# Shaping a minibinder against 3-oxoacyl-[acyl-carrier-protein] reductase

A tyrosine projects from a helix of the target and meets the first residues of a 72-residue minibinder. The target is a bacterial 3-oxoacyl-[acyl-carrier-protein] reductase, an enzyme of fatty acid synthesis, and the sequence used may be only part of it.

Target sequence: MSIILARISKYATQQMLKNGGGAIVNIASIHSITAVAGHVGYAASKHGVLGLTRNFGVEYASQNIRVNAVGPGYIDTPLLDELPAEQKQGLVSLHPIGRLGNAEEVAKLVLFLSSDEATFINGSYYNIDGGYTAI

Starting binder: MIELIIEIMRAIQKPIAELAKENGIDISGVVLHPDDEDDDEPVLQVVAGPLDDDEVRELARRHRELFRRYFQ

Co-folded model of the target and the binder:
């Protein structure tokens, strides 16, 4: 779980130290900051991603390494089209914006956080969820 | 649940690589970590290395558009 992410994050930061810095963006979940009944292990794991993000971001900040996370809501994918329409509509209704997200929307935020435009952003979590976690 | 999470992560992974190339952002790795015996571990992680001076200039040209799209 968090051990695998921590090991890869340590390897990535070690490579960045050799190359003058860098950025890491962890794609976490809306369940990094909310509960999800019946999925306690998943929720605990995604909360752990937030902790790892903060710790790595703080530890390496002075060495030009930024570590941030994003928390996507449900993303419209072909697998969701296999659900009964009522079940998919139930997922949609959890997002105040009235729709599921698309992968490109998330990707754009990830790239911004990875870029030199985000130089004062470190140890942060950004939901991108159509309002899911605001209610 | 784990199958849906992996599908979402793979869906996000693809446009990251495409957009990074279009914007000259050096993505060193995009890693998906499913744990086959633990349904609480799928994590997509994006690693961006440092950019050289030419890449910084190109990123600066692109970053106004990316910033405008997300933070207008």
């Amino acid at each position: 779980m968090s051990i695998i992410l921590a090991r890869i994050s340590k390897y990535a930061t070690q490579q960045m130290l050799k190359n003058g810095g860098g950025a890491i963006v962890n794609i976490a979940s809306i369940h990094s900051i909310t509960a999800v009944a019946g999925h306690v292990g998943y929720a605990a794991s995604k909360h752990g991603v937030l902790g790892l993000t903060r710790n790595f971001g703080v530890e390496y900040a002075s060495q030009n390494i930024r570590v941030n996370a994003v928390g996507p809501g449900y993303i419209d994918t072909p697998l969701l089209d296999e659900l009964p329409a009522e079940q998919k509509q139930g997922l949609v209704s959890l997002h105040p914006i009235g729709r599921l997200g698309n992968a490109e929307e998330v990707a754009k935020l990830v790239l911004f956080l990875s870029s030199d435009e985000a130089t004062f952003i470190n140890g942060s979590y950004y939901n991108i969820d159509g309002g899911y976690t605001a209610i | 649940m784990i199958e849906l999470i992996i599908e979402i992560m793979r869906a996000i992974q693809k446009p990251i690589a495409e957009l990074a190339k279009e914007n000259g952002i050096d993505i060193s790795g995009v890693v998906l970590h499913p744990d086959d015996e633990d349904d609480d571990e799928p994590v997509l992680q994006v690693v961006a290395g440092p950019l050289d001076d030419d890449e910084v200039r190109e990123l600066a040209r692109r970053h106004r558009e990316l910033f405008r799209r997300y933070f207008q």

The binder begins with its first helix lying across target Tyr42, Ile75, Leu79 and Ala107, and its second strand paired with the target strand from Ala23 to Ile27. Every structure and every judgment of binding here comes from computation rather than experiment. Each variant is made from, and compared with, the best design so far, called the template.

## p.Ile2Arg

Binder Ile2, in the first helix, has no lasting contact with the target. Arginine here is predicted to be advantageous, and the change enters the template. It makes no lasting contact either. Binder Leu32 gains target Leu5 while binder His33 leaves target Ile8, but these shifts do not clearly explain the gain.

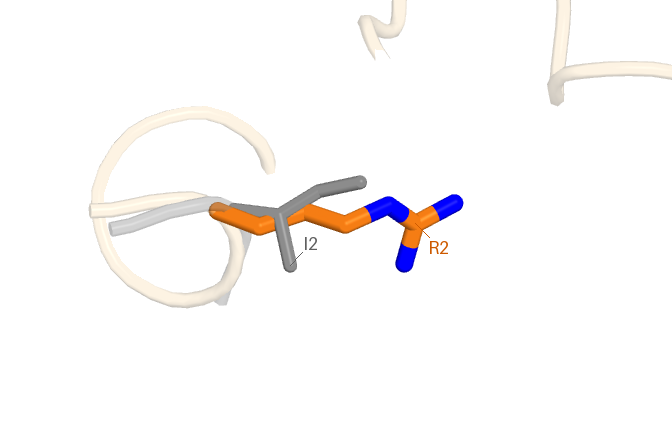
The p.Ile2Arg site, with the old side chain gray and the new one orange; target residues, blue in close-ups, are too distant to appear. Here and below, any dashes link polar atoms that lie close in one sampled model; the text follows the consensus of the predictions, so the two can differ.

## p.Val31Leu and p.Pro34Glu

Neither Val31 nor Pro34, in the binder's first strand, holds a target contact. The modelled interaction gets stronger, and both changes are kept. Leu31 grazes target Ile8, and binder Pro50 gains target Gln15 and Met16. Removing a proline may regularize the strand, though neither change is tested alone.

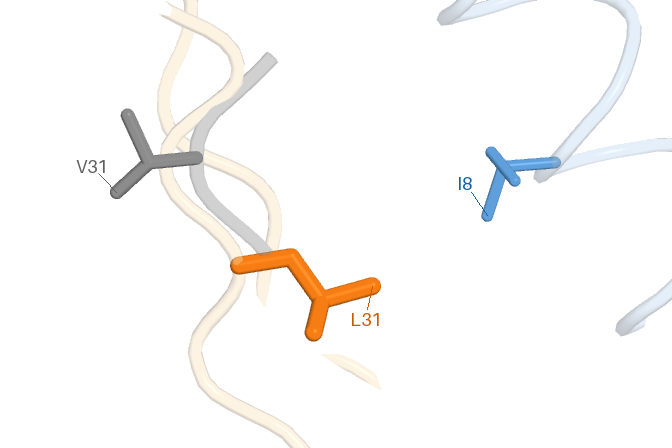
The p.Val31Leu change beside target Ile8.

## p.Ile8Arg and p.Ile16Leu

In the first helix, binder Ile8 rests on target Ile75, and binder Ile16 on target Ala107 and Val110. The predicted effect is negative, so the template stands. Arg8 keeps Ile75 and hydrogen-bonds to target Tyr42, while Leu16 trades Ala107 for target Leu111. The hydrogen bond may not repay the cost of placing a charge against a nonpolar surface.

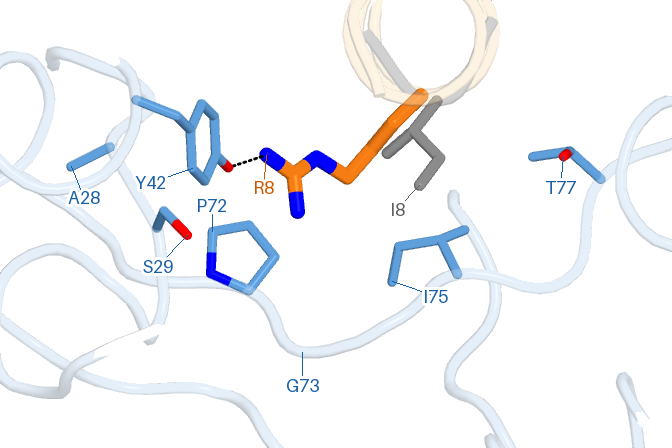
The p.Ile8Arg change among target Tyr42, Pro72, Ile75 and Thr77.

## p.Glu7Ser, p.Ile27Phe and p.Leu59Phe

Binder Glu7 lies against target Thr77 and Leu79, the binder's loop residue Ile27 against target Leu111, and its second-helix Leu59 against target Ile8 and Tyr11. The set is predicted to be damaging and is dropped. Ser7 hydrogen-bonds to Thr77 and Phe27 adds target Ser114, but Phe59 loses Ile8. The rings may fit less well than the aliphatic chains they replace.

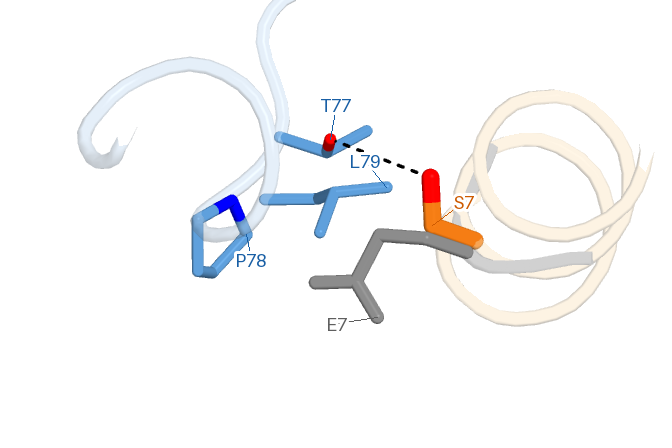
The p.Glu7Ser change with target Thr77, Pro78 and Leu79.

## p.Met9Leu and p.His63Gln

Binder Met9, in the first helix, only brushes target Ile27 and Lys46; binder His63, in the second, meets target Ile3 and Ile4. The modelled interaction gets weaker, and neither change is kept. Leu9 settles on Ile27, while Gln63 moves to target Ile8. Losing the hold near the target's N-terminus is a possible cause.

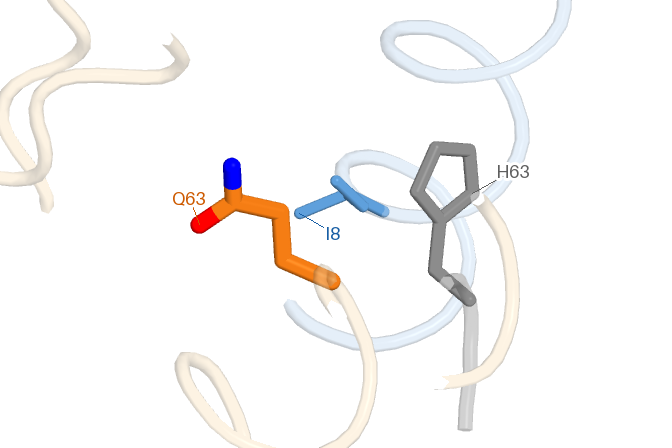
The p.His63Gln change near target Ile8, with the old binder superposed on the new pose.

## p.Phe67Gln

Binder Phe67 sits in the second helix without a regular target partner. The predicted effect of glutamine is positive, and it joins the template. Gln67 lightly touches target Ile4, and binder His33, Val47 and Leu51 gain target Leu5, Ala12 and Gln15, respectively. The benefit is probably indirect, with removal of the ring letting the binder settle differently.

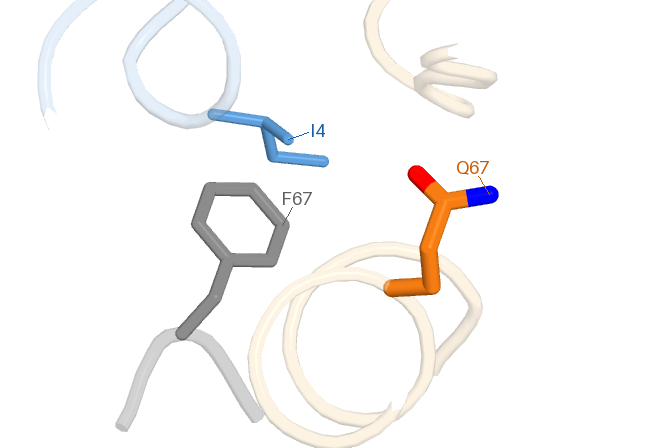
The p.Phe67Gln change near target Ile4, with the old binder superposed on the new pose.

## p.Ile8Arg

Binder Ile8, still on target Ile75, now changes alone. Arginine is predicted to be damaging, so isoleucine stays. Arg8 reaches Ile75, but binder Leu4 loses target Tyr74, and binder Glu55 loses its hydrogen bond to target Asn19. This patch appears to prefer a compact, uncharged side chain.

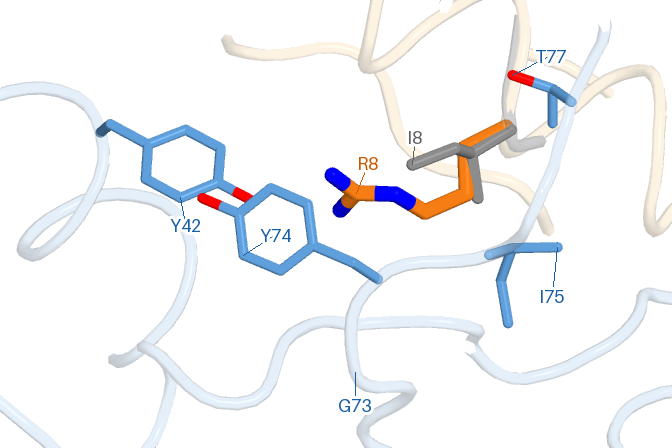
The p.Ile8Arg change with target Tyr42, Tyr74, Ile75 and Thr77.

## p.Ile8Phe and p.Ile27Leu

Binder Ile8 and Ile27 touch target Ile75 and Leu111, respectively. With both replaced, the modelled interaction gets much weaker, and the variant is discarded. Phe8 remains on Ile75, but Leu27 leaves Leu111 and only skims target Ser114; binder Leu19 also loses Leu111. Both replacements are hydrophobic, which suggests that shape matters at one or both positions.

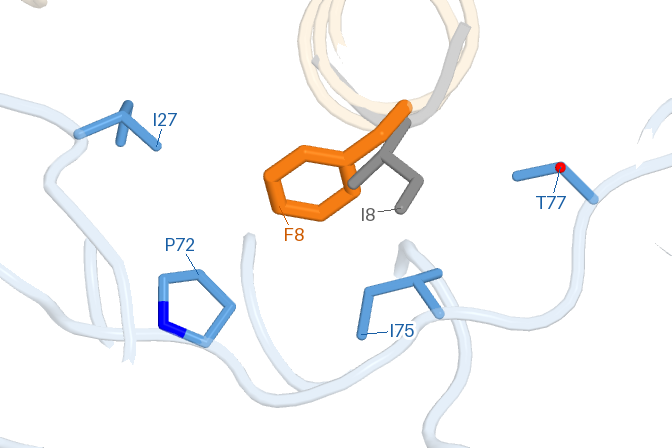
The p.Ile8Phe change among target Ile27, Pro72, Ile75 and Thr77.

## p.Met9Leu, p.Pro15Val, p.Ile25Leu and p.Leu32Ile

Binder Met9 contacts target Ile27, and binder Pro15 covers target Ala103, Glu104 and Ala107. The binder's loop residue Ile25 meets target Leu111, while its Leu32 has no stable partner. Together the changes are predicted to be advantageous, and all are carried forward. Partners hardly alter, although Leu9 touches Ile27 only faintly. Valine may help by restoring a backbone hydrogen-bond donor to the first helix, but its share cannot be separated.

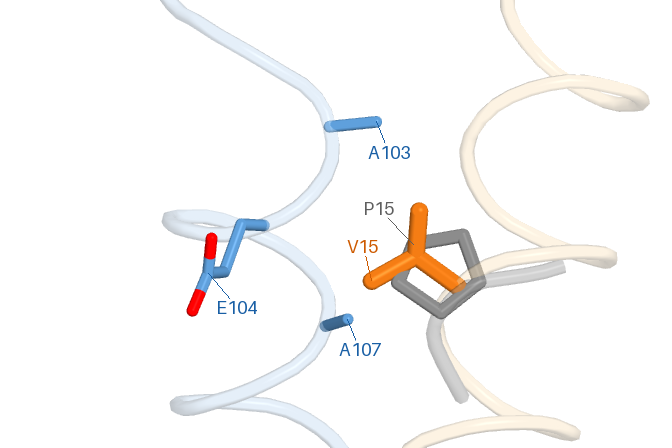
The p.Pro15Val change against target Ala103, Glu104 and Ala107.

## p.Leu51Glu

Leu51, in a binder loop, leans on target Gln15. The predicted effect of glutamate is strongly negative, and leucine remains. Glu51 just reaches target Tyr11, and binder His33 loses target Leu5 and Ile8. A carboxylate is costly to remove from water, so it may pull this loop away and disturb distant packing.

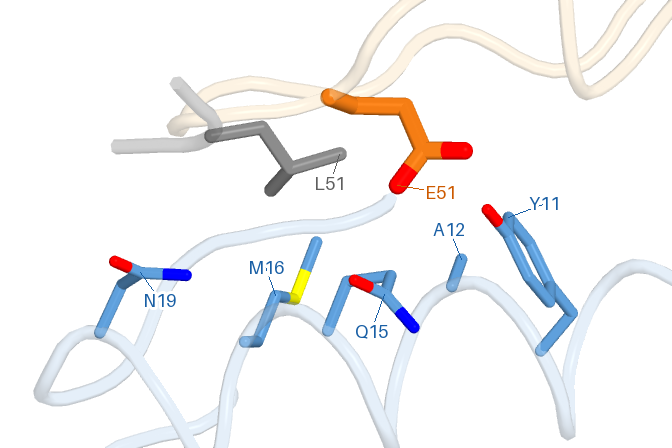
The p.Leu51Glu change near target Tyr11, Gln15, Met16 and Asn19.

## p.Arg68Glu

Binder Arg68, in the second helix, makes no persistent target contact. Reversing its charge is predicted to be tolerated, with no clear gain, so the template is unchanged. Glu68 is equally unengaged, which probably explains the indifference.

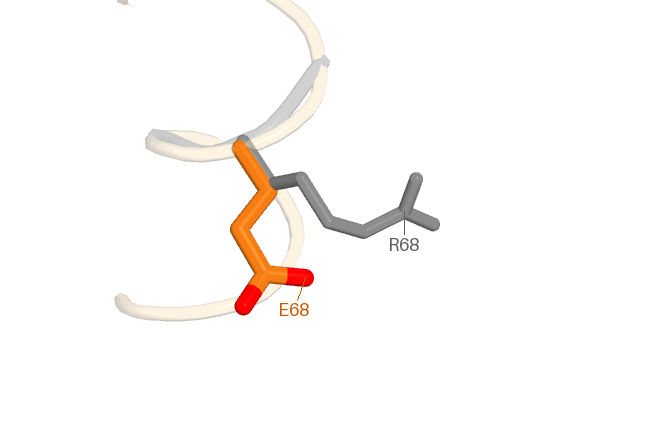
The p.Arg68Glu site, with no target residue near enough to draw.

## p.Glu55Thr

From the second helix, binder Glu55 hydrogen-bonds to target Asn19. The modelled interaction gets weaker with threonine, which is not adopted. Thr55 rests on target Gln15 instead, and is probably too short to reach the asparagine amide.

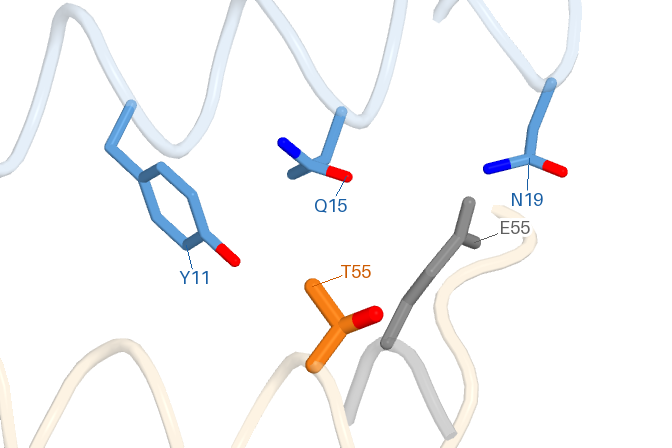
The p.Glu55Thr change with target Tyr11, Gln15 and Asn19.

## p.Pro50Asn

The binder's loop residue Pro50 hydrogen-bonds through its backbone to target Asn19. The predicted effect is neutral, and proline is retained. Asn50 makes the same bond, as suits an interaction that needs no side-chain atom from the binder.

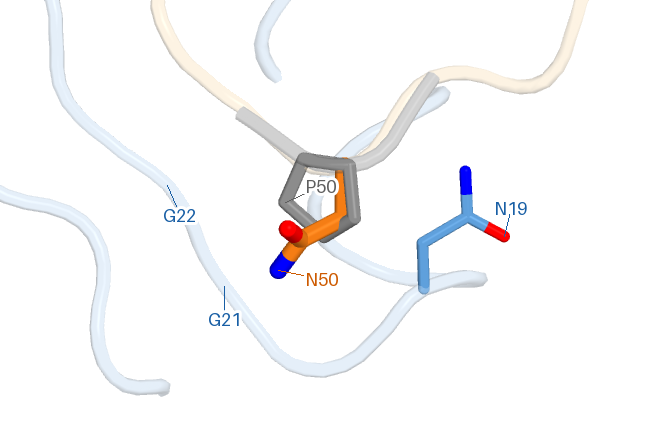
The p.Pro50Asn change beside target Asn19, Gly21 and Gly22.

## p.Leu66Glu

Binder Leu66, in the second helix, nestles among target Ile4, Arg7 and Ile8. Glutamate is predicted to be damaging and is set aside. Glu66 forms a salt bridge with Arg7 but gives up the isoleucines. The charge pair apparently cannot replace the lost hydrophobic packing.

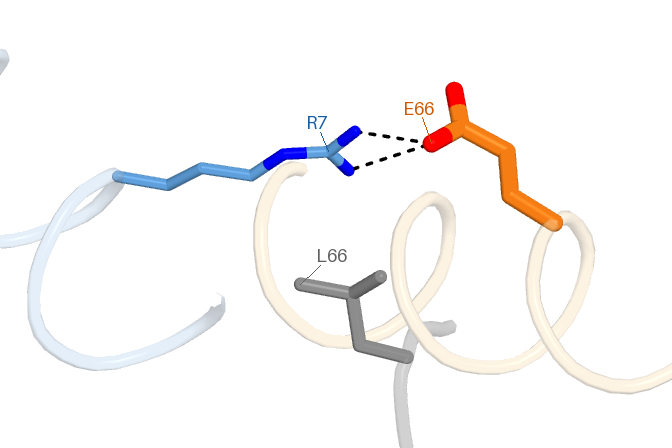
The p.Leu66Glu change beside target Arg7, with the old binder superposed on the new pose.

## p.Ile16Leu, p.Leu25Arg, p.His33Gly and p.Glu34Ile

Binder Ile16 touches target Ala107, Val110 and Leu111, sharing the last with binder Leu25. Binder His33 covers target Ile4, Leu5 and Ile8, and its neighbor Glu34 grazes Ile4. The modelled interaction gets far weaker, leaving the template as it is. Arg25 hydrogen-bonds to target Ser114, but Leu16 loses Leu111, and Gly33 and Ile34 hold nothing. Glycine removes packing and can loosen a strand, making it a plausible but unproven cause.

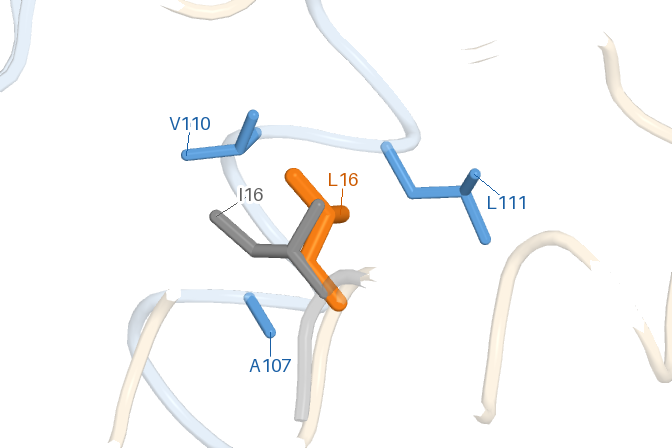
The p.Ile16Leu change against target Ala107, Val110 and Leu111.

## p.Ala11Ser

Binder Ala11, in the first helix, makes glancing contact with target Ala103. Serine is predicted to be tolerated but is not carried forward. Its contact is just as light, suggesting that either small residue suits this margin.

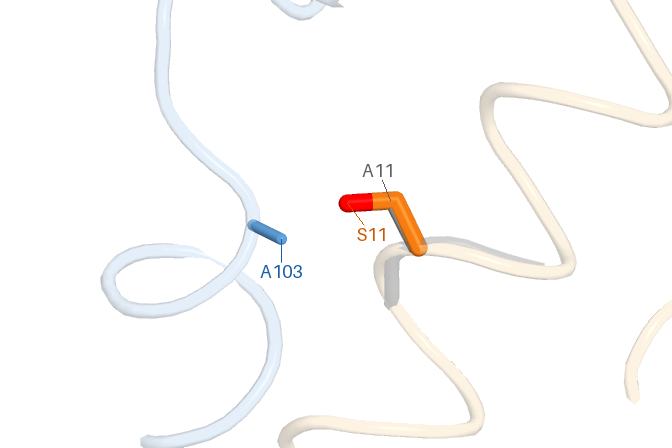
The p.Ala11Ser change beside target Ala103.

## p.Glu3Leu, p.Glu41Lys, p.Glu58Phe and p.Leu66Tyr

Binder Glu3 skims target Leu79, binder Glu41 and Glu58 lie on target Tyr42 and Tyr11, respectively, and binder Leu66 meets target Ile4, Arg7 and Ile8. The predicted effect is negative, and the set is dropped. Leu3 stays peripheral, Lys41 shifts to target Ser45, and neither Phe58 nor Tyr66 keeps a contact. Lost packing along the second helix is a likely contributor.

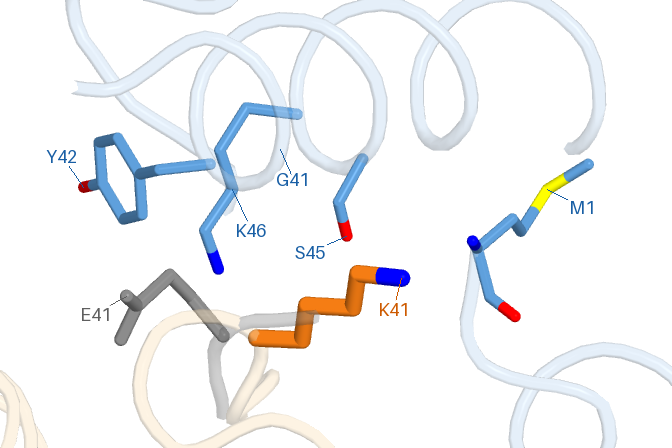
The p.Glu41Lys change among target Met1, Tyr42, Ser45 and Lys46.

## p.Ile16Val, p.Asp39Asn and p.Pro42Val

Binder Ile16 contacts target Ala107, Val110 and Leu111. The binder's loop residue Asp39 touches target Gly41, and the backbone of its Pro42 hydrogen-bonds to target Lys46. The modelled interaction gets stronger, and this variant becomes the template. Val16 gives up Leu111, Val42 keeps the Lys46 bond, and Asn39 adds a backbone-to-backbone hydrogen bond with target Tyr42. Binder Asp35 also bonds to the backbone of target Ile3. Better backbone geometry around the loop may be responsible, although no change is isolated.

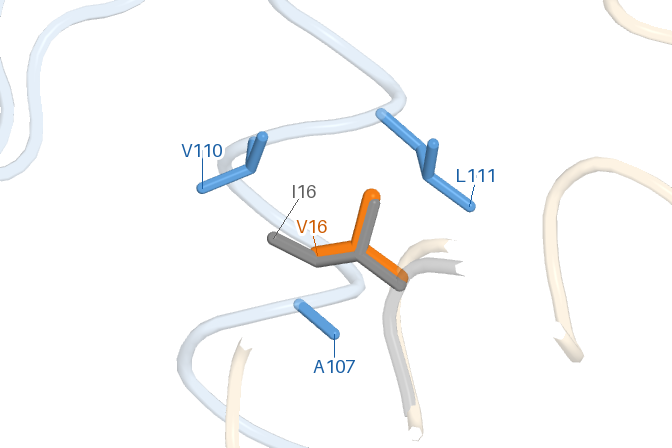
The p.Ile16Val change against target Ala107, Val110 and Leu111.

## p.Leu44Lys

Binder Leu44, in the second strand, pairs its backbone with target Ile27 and lies against that side chain. Lysine is predicted to be severely damaging and is not kept. Lys44 loses both interactions, meeting target Leu5 and Val49 and hydrogen-bonding to target Ser45 instead. The charge probably seeks a polar partner at the expense of strand pairing.

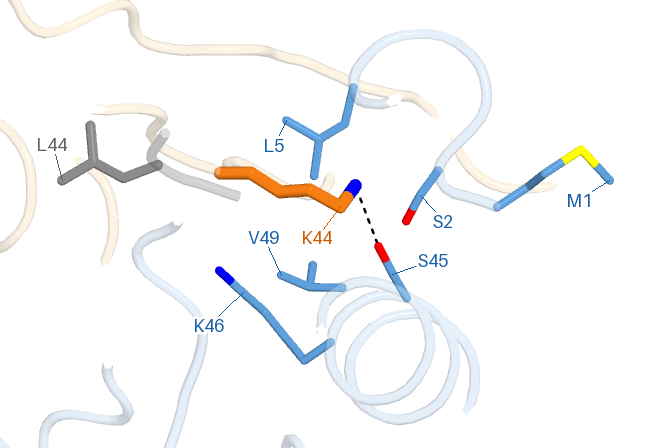
The p.Leu44Lys change near target Leu5, Ser45 and Val49, with the old binder superposed on the new pose.

## The resulting design

The best design overall is the template formed by p.Ile16Val, p.Asp39Asn and p.Pro42Val. It also carries p.Ile2Arg, p.Met9Leu, p.Pro15Val, p.Ile25Leu, p.Val31Leu, p.Leu32Ile, p.Pro34Glu and p.Phe67Gln, and its modelled interaction is far stronger than that of the starting binder.

Final binder: MRELIIEILRAIQKVVAELAKENGLDISGVLIHEDDEDNDEVVLQVVAGPLDDDEVRELARRHRELQRRYFQ

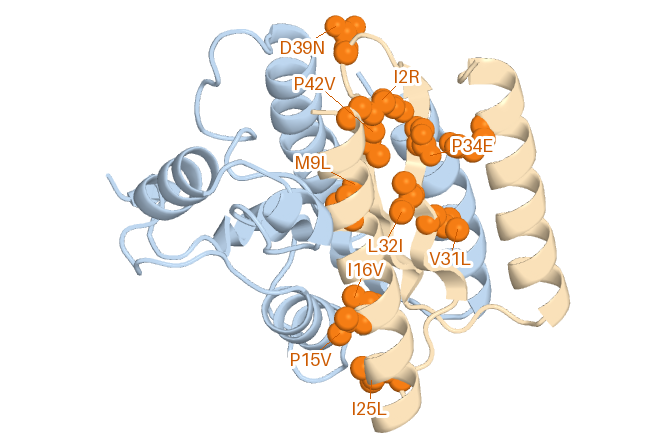
The final complex, with the target pale blue, the binder pale orange and side chains that differ from the start as orange spheres.

## What this target wants

The predictions favor a binder strand that pairs with target Ala23, Val25 and Ile27 through binder Ala48, Val46 and Leu44. These side chains are nonpolar, while binder Gln45 supplies hydrogen bonds to target Ser9 and Asn26.

Along the first helix and the following loop, they favor aliphatic residues: binder Leu4 and Ile8 on the target surface from Tyr74 to Leu80, and binder Ile12, Val15, Val16, Leu19 and Leu25 on the target helix from Ala103 to Leu111. Elsewhere they favor binder His33 and Leu66 covering target Ile4 and Ile8, binder Leu51 against target Gln15, and binder Glu55 reaching target Asn19.

Replacing prolines within helices and strands accompanies predicted gains, though always alongside other changes, and binder positions 11, 50 and 68 tolerate the substitutions tried. The predictions argue against charges at binder positions 8, 44, 51 and 66, and against threonine at 55. Less certainly, because the changes come in groups, they disfavor glycine at 33 and aromatic rings in place of aliphatic contacts. In these models, a new hydrogen bond or salt bridge does not make up for the hydrophobic packing it displaces.